Client: The target is lactoylglutathione lyase from Bacteroidota, possibly a single domain of it: MEFDRTGIILYTVAYKECVVFYEKILGLTKLFETTALTCFEFGGSYLMVELDTAQDGQKTAEERTRTCLRMNVPNVSALAEKLIAKDIVVDYQEHSWGTIAKFHDPDGNLCAFKDSKMFEAQISAFKKEHGH

The starting design is a 79-residue minibinder: VRDPNGRRRTRVPINVRDLEGNLVSKRIITFTEELRETFLRYFGAESPEDIPEAALRYVRARTRQIPPSLLRFDVRLEA

Here is the predicted structure of the unmutated complex.
Amino acid sequence: MEFDRTGIILYTVAYKECVVFYEKILGLTKLFETTALTCFEFGGSYLMVELDTAQDGQKTAEERTRTCLRMNVPNVSALAEKLIAKDIVVDYQEHSWGTIAKFHDPDGNLCAFKDSKMFEAQISAFKKEHGH
Amino acid sequence: VRDPNGRRRTRVPINVRDLEGNLVSKRIITFTEELRETFLRYFGAESPEDIPEAALRYVRARTRQIPPSLLRFDVRLEA
């Protein structure tokens, strides 16, 4: 199957705060917006932030999605420090497979910066082992 | 510890080891003093003295690749 575009939609309760977070803190470029929806460019894809108008009095932040919005970057440490300076709680992790910095948006959605170098190395190693 | 803007930082370094003592990962949870109340609420801590235990609970609940019962966690608080 071939896709013309791919993207993710976040249905947010803290809509205005999330729009500010993705635009001003993470620096994403707006593609378009309406009164209750903002669409951002996201690494060649799109990230749509939409006001959640559904009535859900029994859901908690932990009952939302089990996903992580991941942005590959050349320098995880530098961006993690930038987030800390902007009053974001950062969980900075070093593993044998690379470096990741985890944080949350104002609605509690999990986000991360992942090092591009080790990510691309994993792809290259897999292609070598499988003749691609 | 203070950042370049004079704001106090709290660091919670956590070493994660297997049962043989090998280092599996290193984590540092960092936040500024302005976020102290947010950290307490977000991690379920009731007072600043509970920050290391709250951070430990947070990390254990989010350790999914290896069962936490097969890991040892060494947590510290650096003010």

Where do the two meet?

Consultant: The binder's third strand pairs with a target strand, with backbone hydrogen bonds from binder K26, I28 and T30 to target E94, Y92 and V90. Binder R7 and R9 reach target D87 and E81, while binder Y42 and Y58, on two helices, rest against target H104. All the structures and binding effects we discuss are inferred by computation, not observed in experiments.

Client: What does the binder mutation R9->N do?

Consultant: R9, on the second strand, forms a salt bridge with target E81 and lies against I84. The variant ranks level with the parent, meaning the best design so far, so it is not kept. Asparagine loses the bridge and only grazes I84, which suggests that these contacts contribute little.

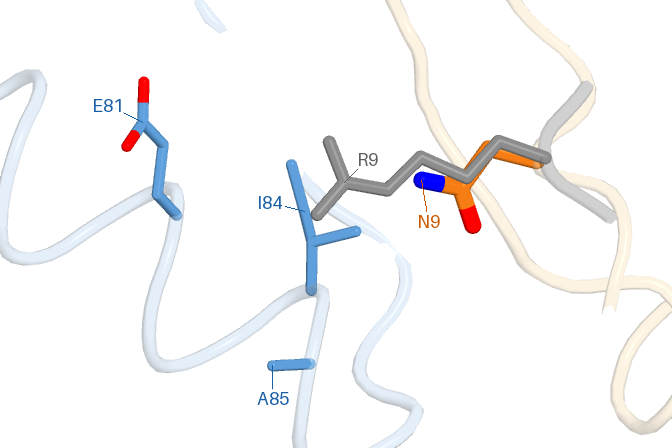
R9->N beside target E81, I84 and A85, with the old side chain gray, the new one orange and target residues blue. In every panel, a dashed line is a polar contact in that particular model; some don't hold up in repeat predictions, and the text doesn't count them.

Client: And E34->L, in the loop after the third strand?

Consultant: E34 holds its negative charge near that of target D87. The mutation is disfavored by the calculation. Removing a repulsion might seem helpful, but the variant cannot be placed reliably on the target, so there are no trustworthy contacts to explain the result.

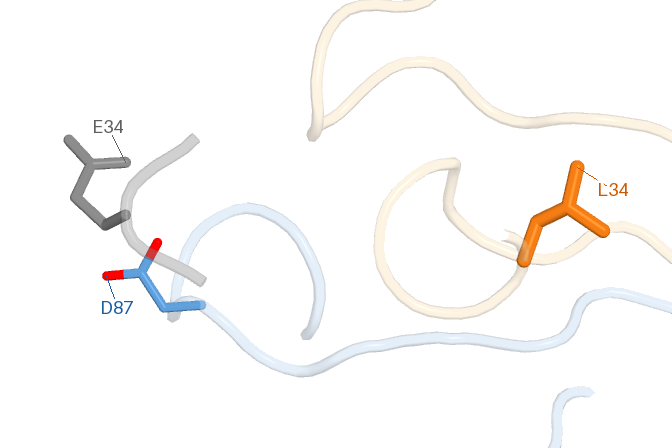
E34->L laid onto the parent's pose, near target D87.

Client: How does R64->K fare?

Consultant: R64 sits in a binder loop near another positive residue, target R66. The ranking is essentially unchanged. Lysine keeps the charge and makes no lasting contact with the target, so it probably alters little.

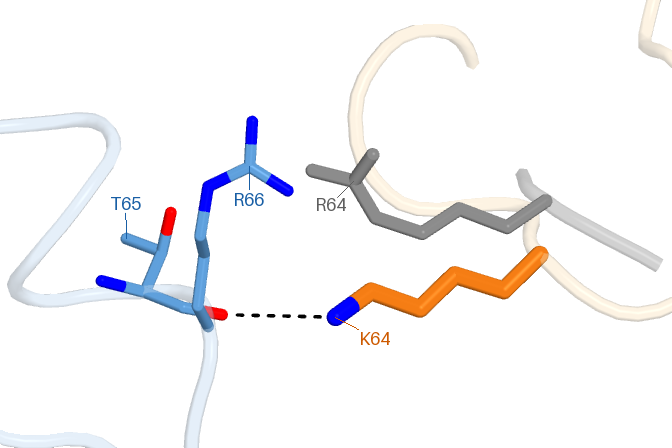
R64->K with target T65 and R66.

Client: What about R27->H, on the pairing strand?

Consultant: R27 makes a salt bridge with target D91 and leans on Q93. This variant is predicted to bind more tightly and becomes the parent. Histidine hydrogen-bonds to D91 and packs against both D91 and Q93. Its compact ring may fit across these neighboring side chains better than a long, flexible arginine.

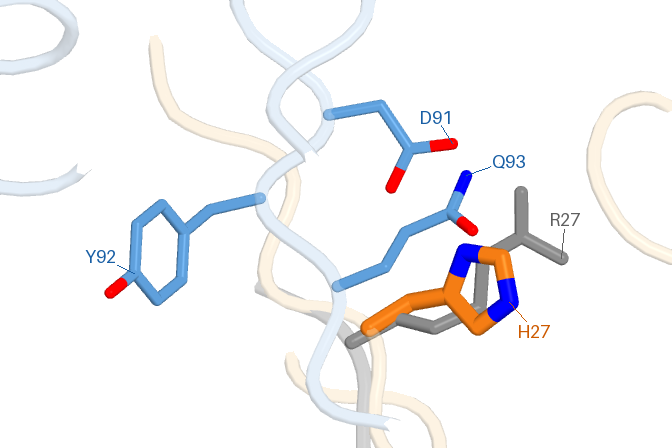
R27->H with target D91, Y92 and Q93.

Client: With H27 in place, what does R64->P do?

Consultant: It replaces the arginine near target R66, and the calculation shows no real preference. Proline finds no steady partner, and binder T32 loses a contact with target I84. Removing the positive charge this way brings no apparent benefit, so R64 stays.

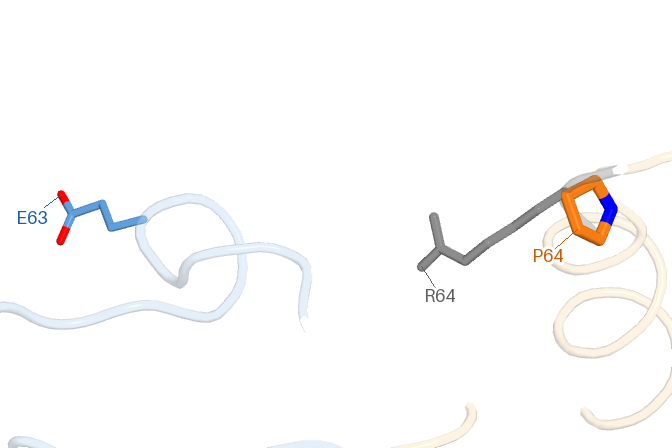
R64->P with target E63.

Client: How about T30->R?

Consultant: T30 touches target I84 and pairs through its backbone with V90. The variant ranks lower. Arginine keeps both contacts and adds a salt bridge to target E81, but binder Y42 loses its packing against target H104. Accommodating the longer side chain may shift the binder, at a cost the new bridge does not repay.

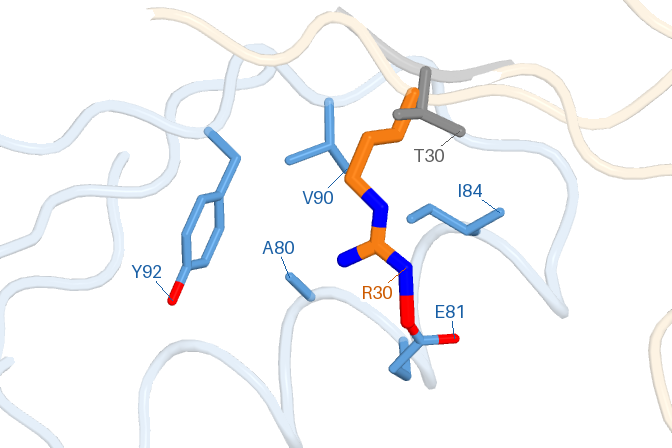
T30->R with target A80, E81, I84, V90 and Y92.

Client: What happens with H27->N?

Consultant: H27 hydrogen-bonds to target D91 and lies across D91 and Q93. The asparagine variant is predicted to bind more weakly, so histidine remains. The hydrogen bond and Q93 contact survive, but the packing against D91 goes. Arginine lacks that packing too, which points to it as the likely advantage of the ring.

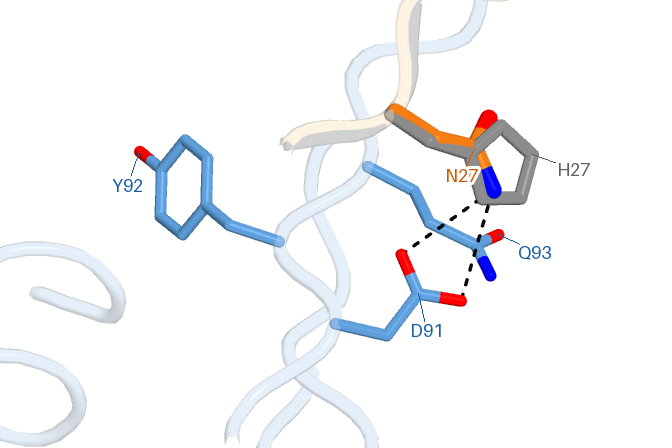
H27->N with target D91, Y92 and Q93.

Client: And R7->K, on the second strand?

Consultant: R7 donates a hydrogen bond to the backbone of target A85 and forms a salt bridge with D87. The two designs rank about equally, and the parent stands. Lysine makes both interactions, so either positive side chain seems adequate.

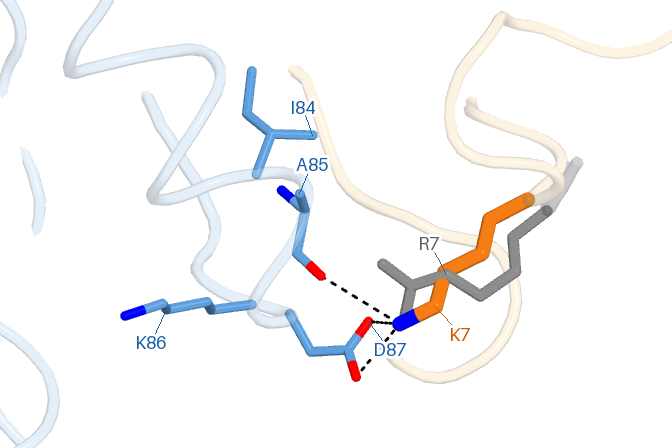
R7->K with target I84, A85, K86 and D87.

Client: What does V24->M do?

Consultant: V24, on the third strand, only brushes target H95. Predicted binding hardly moves. Methionine makes no more of H95 than valine does, suggesting a peripheral position. Binder Y42 also loses its packing on target H104, here without penalty, so that loss alone may not explain the T30->R result.

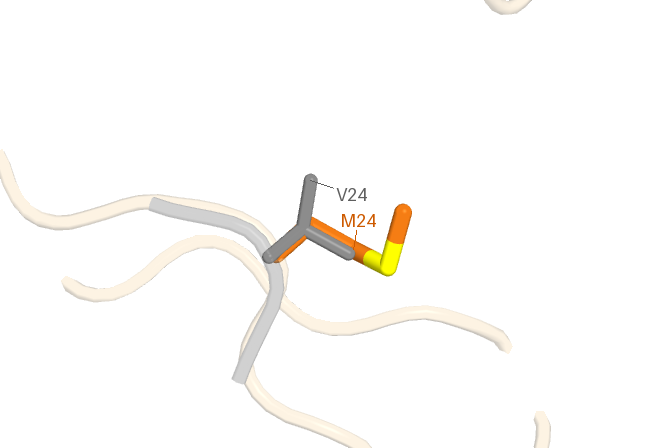
V24->M, with no target residue near enough to be drawn.

Client: What about reversing a charge with R9->E?

Consultant: R9 pairs with target E81 and rests on I84. The mutation is neither favored nor disfavored, and is not kept. Glutamate loses the bridge and scarcely reaches I84. Elsewhere, binder A61 gains a backbone hydrogen bond to target K59, binder R64 settles against target Y11 and D52, and binder T32 leaves target I84. These changes may offset each other.

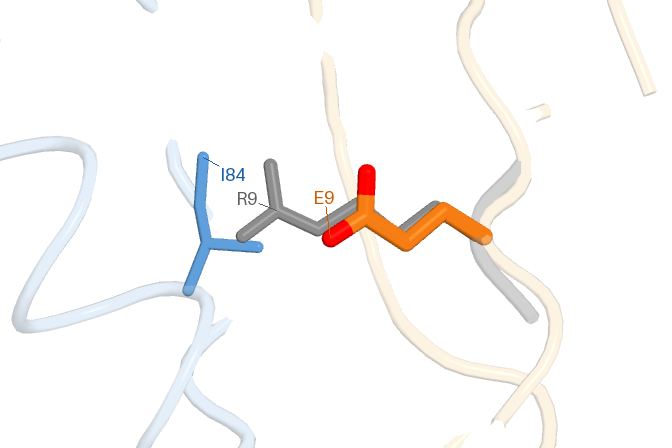
R9->E near target I84, with the old binder laid onto the new pose.

Client: How does I28->M compare?

Consultant: I28 pairs with target Y92 through a backbone hydrogen bond. The variant ranks alongside the parent. Methionine preserves that bond, as one might expect of an interaction made by the main chain.

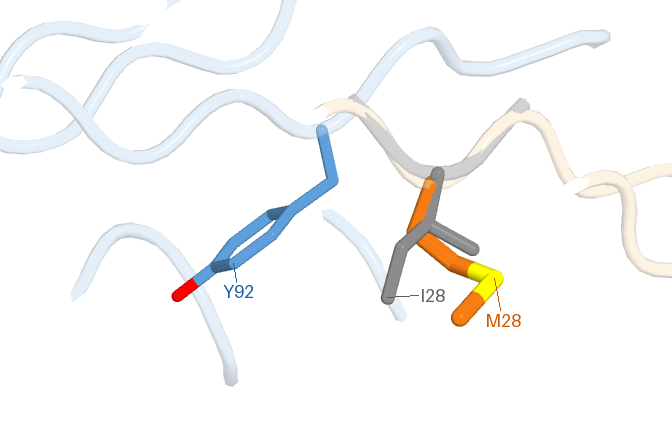
I28->M with target Y92.

Client: And L35->A?

Consultant: L35, in the loop after the pairing strand, presses against target D87 and I88. This mutation is strongly favored by the calculation and joins H27 in the parent. Alanine touches only D87. The contacts alone do not explain so large a gain, but leucine may crowd the target's loop, whereas a methyl group could let the surfaces settle together.

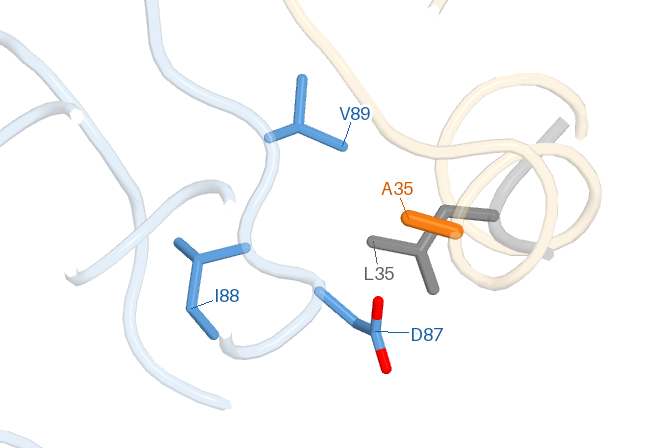
L35->A with target D87, I88 and V89.

Client: On that parent, what does S25->A do?

Consultant: S25, on the third strand, lies against target H95. Expected affinity stays about the same. Alanine keeps the contact, so the hydroxyl appears dispensable. Binder Y42 loses touch with target G108 at no evident cost.

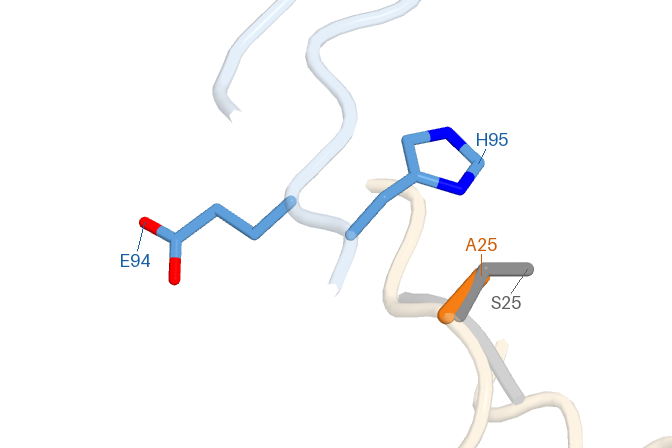
S25->A with target E94 and H95.

Client: What about Y42->F, in the first helix?

Consultant: In this parent, Y42 packs against target H104 and G108. The trial comes out about even, and tyrosine stays. Phenylalanine retains only the H104 contact, which suggests that neither the hydroxyl nor the reach to G108 matters much.

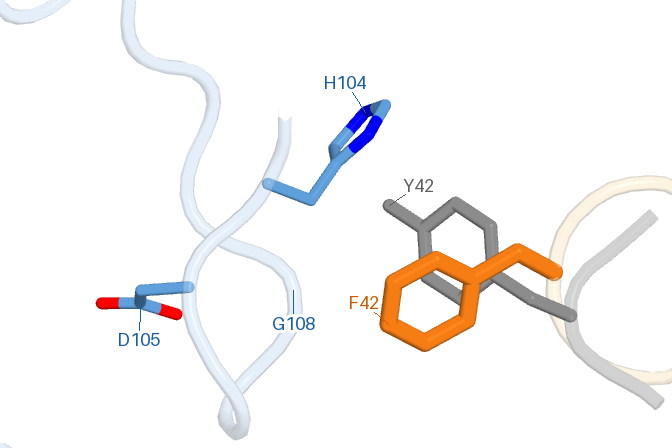
Y42->F with target H104, D105 and G108.

Client: How does R9->M fare?

Consultant: R9 still bridges to target E81 and contacts I84. There is no appreciable change in rank. Methionine gives up the bridge and just skims I84. With polar, acidic and hydrophobic replacements all tolerated, this position seems to carry little of the interface.

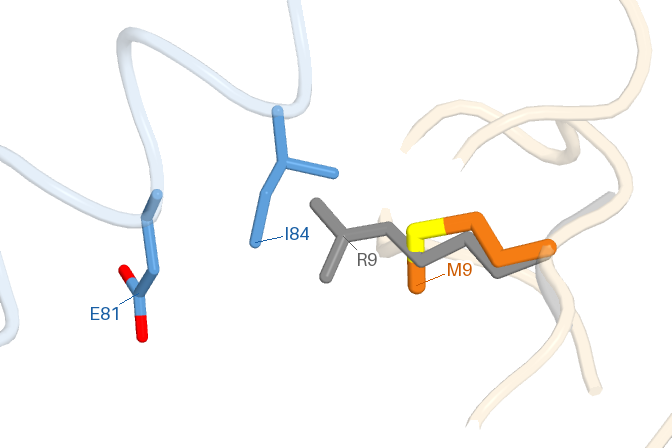
R9->M with target E81 and I84.

Client: And Y42->L?

Consultant: The tyrosine spans target H104 and G108. Leucine is expected to enhance affinity and is carried forward. It touches only H104, while binder R64 comes near target K102, a like charge that is unlikely to help. Since phenylalanine also drops the hydroxyl without any gain, leucine's smaller, branched shape is the more plausible reason.

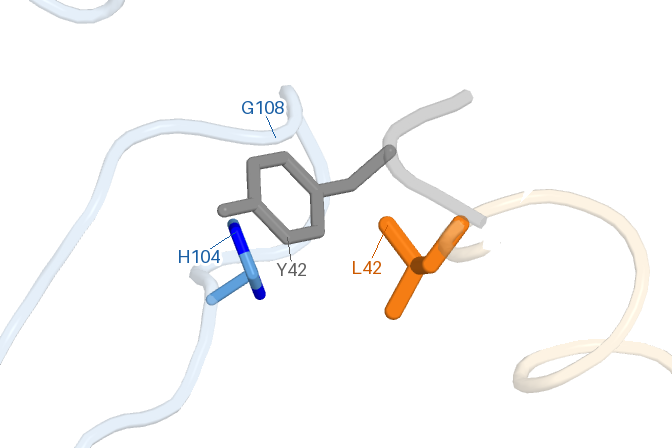
Y42->L with target H104 and G108.

Client: What happens with A35->G?

Consultant: A35 rests its methyl group near target D87, its one packing partner. The variant ranks much like the parent, so alanine is retained. Glycine makes only glancing contact with target D87 and V89. This fits the idea that the gain at position 35 comes from shedding leucine's bulk more than from anything alanine adds.

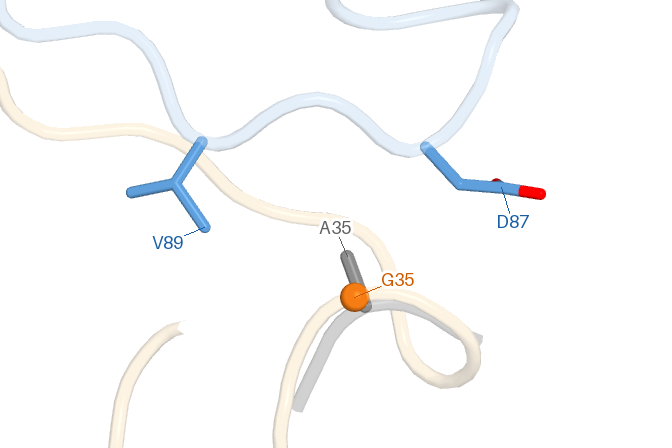
A35->G with target D87 and V89.

Client: What does R7->K do in the current parent?

Consultant: R7 still engages the backbone of target A85 and the charge of D87. The calculation again finds little difference, and arginine stays. Lysine reproduces both interactions, so the two residues appear interchangeable in this background too.

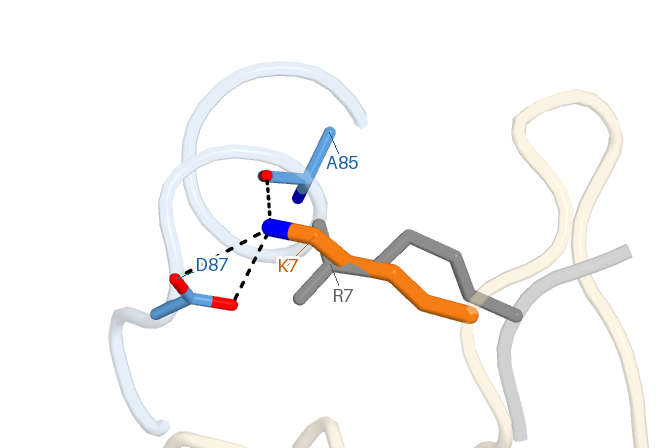
R7->K with target A85 and D87.

Client: Which design ranks highest overall?

Consultant: The one carrying R27->H + L35->A + Y42->L, which is predicted to bind far more tightly than the start and has a confidently modelled interface. Its sequence is: VRDPNGRRRTRVPINVRDLEGNLVSKHIITFTEEARETFLRLFGAESPEDIPEAALRYVRARTRQIPPSLLRFDVRLEA

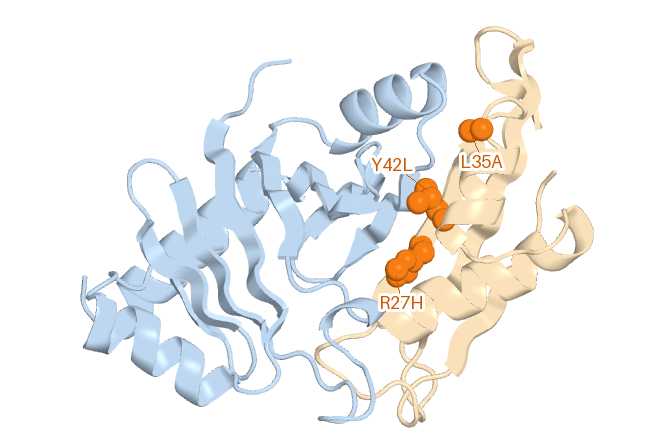
The whole final complex, with the target pale blue, the binder pale orange and the side chains that differ from the start as orange spheres.

Client: So what does this target want from a binder?

Consultant: The predictions favor a paired strand, with binder K26, I28 and T30 bonded to the backbone of target E94, Y92 and V90. Around it in the final model, binder F31, T38, F39 and F43 gather on target V89, binder T30 and T32 cover target I84, and binder L42 and Y58 meet target H104. Binder R64 also reaches target Y11, D52 and T53, though replacing it in earlier parents makes little difference.

The clearest side-chain preferences concern shape. At binder position 27, the calculation favors histidine, which both hydrogen-bonds to and packs against target D91. At 35, it favors a small residue, alanine or glycine, beside the target's D87 loop. At 42, it prefers leucine to the aromatic rings tried. Either arginine or lysine serves at 7, and positions 9, 24, 25 and 28 tolerate the replacements tested.

The predictions argue against leucine at binder positions 34 and 35, arginine at 30, and asparagine or arginine at 27. They also caution against judging a design by its salt bridges: losing the one at position 9 costs little, the variant that gains one at 30 ranks lower, and the one that trades it for a hydrogen bond and packing at 27 ranks higher.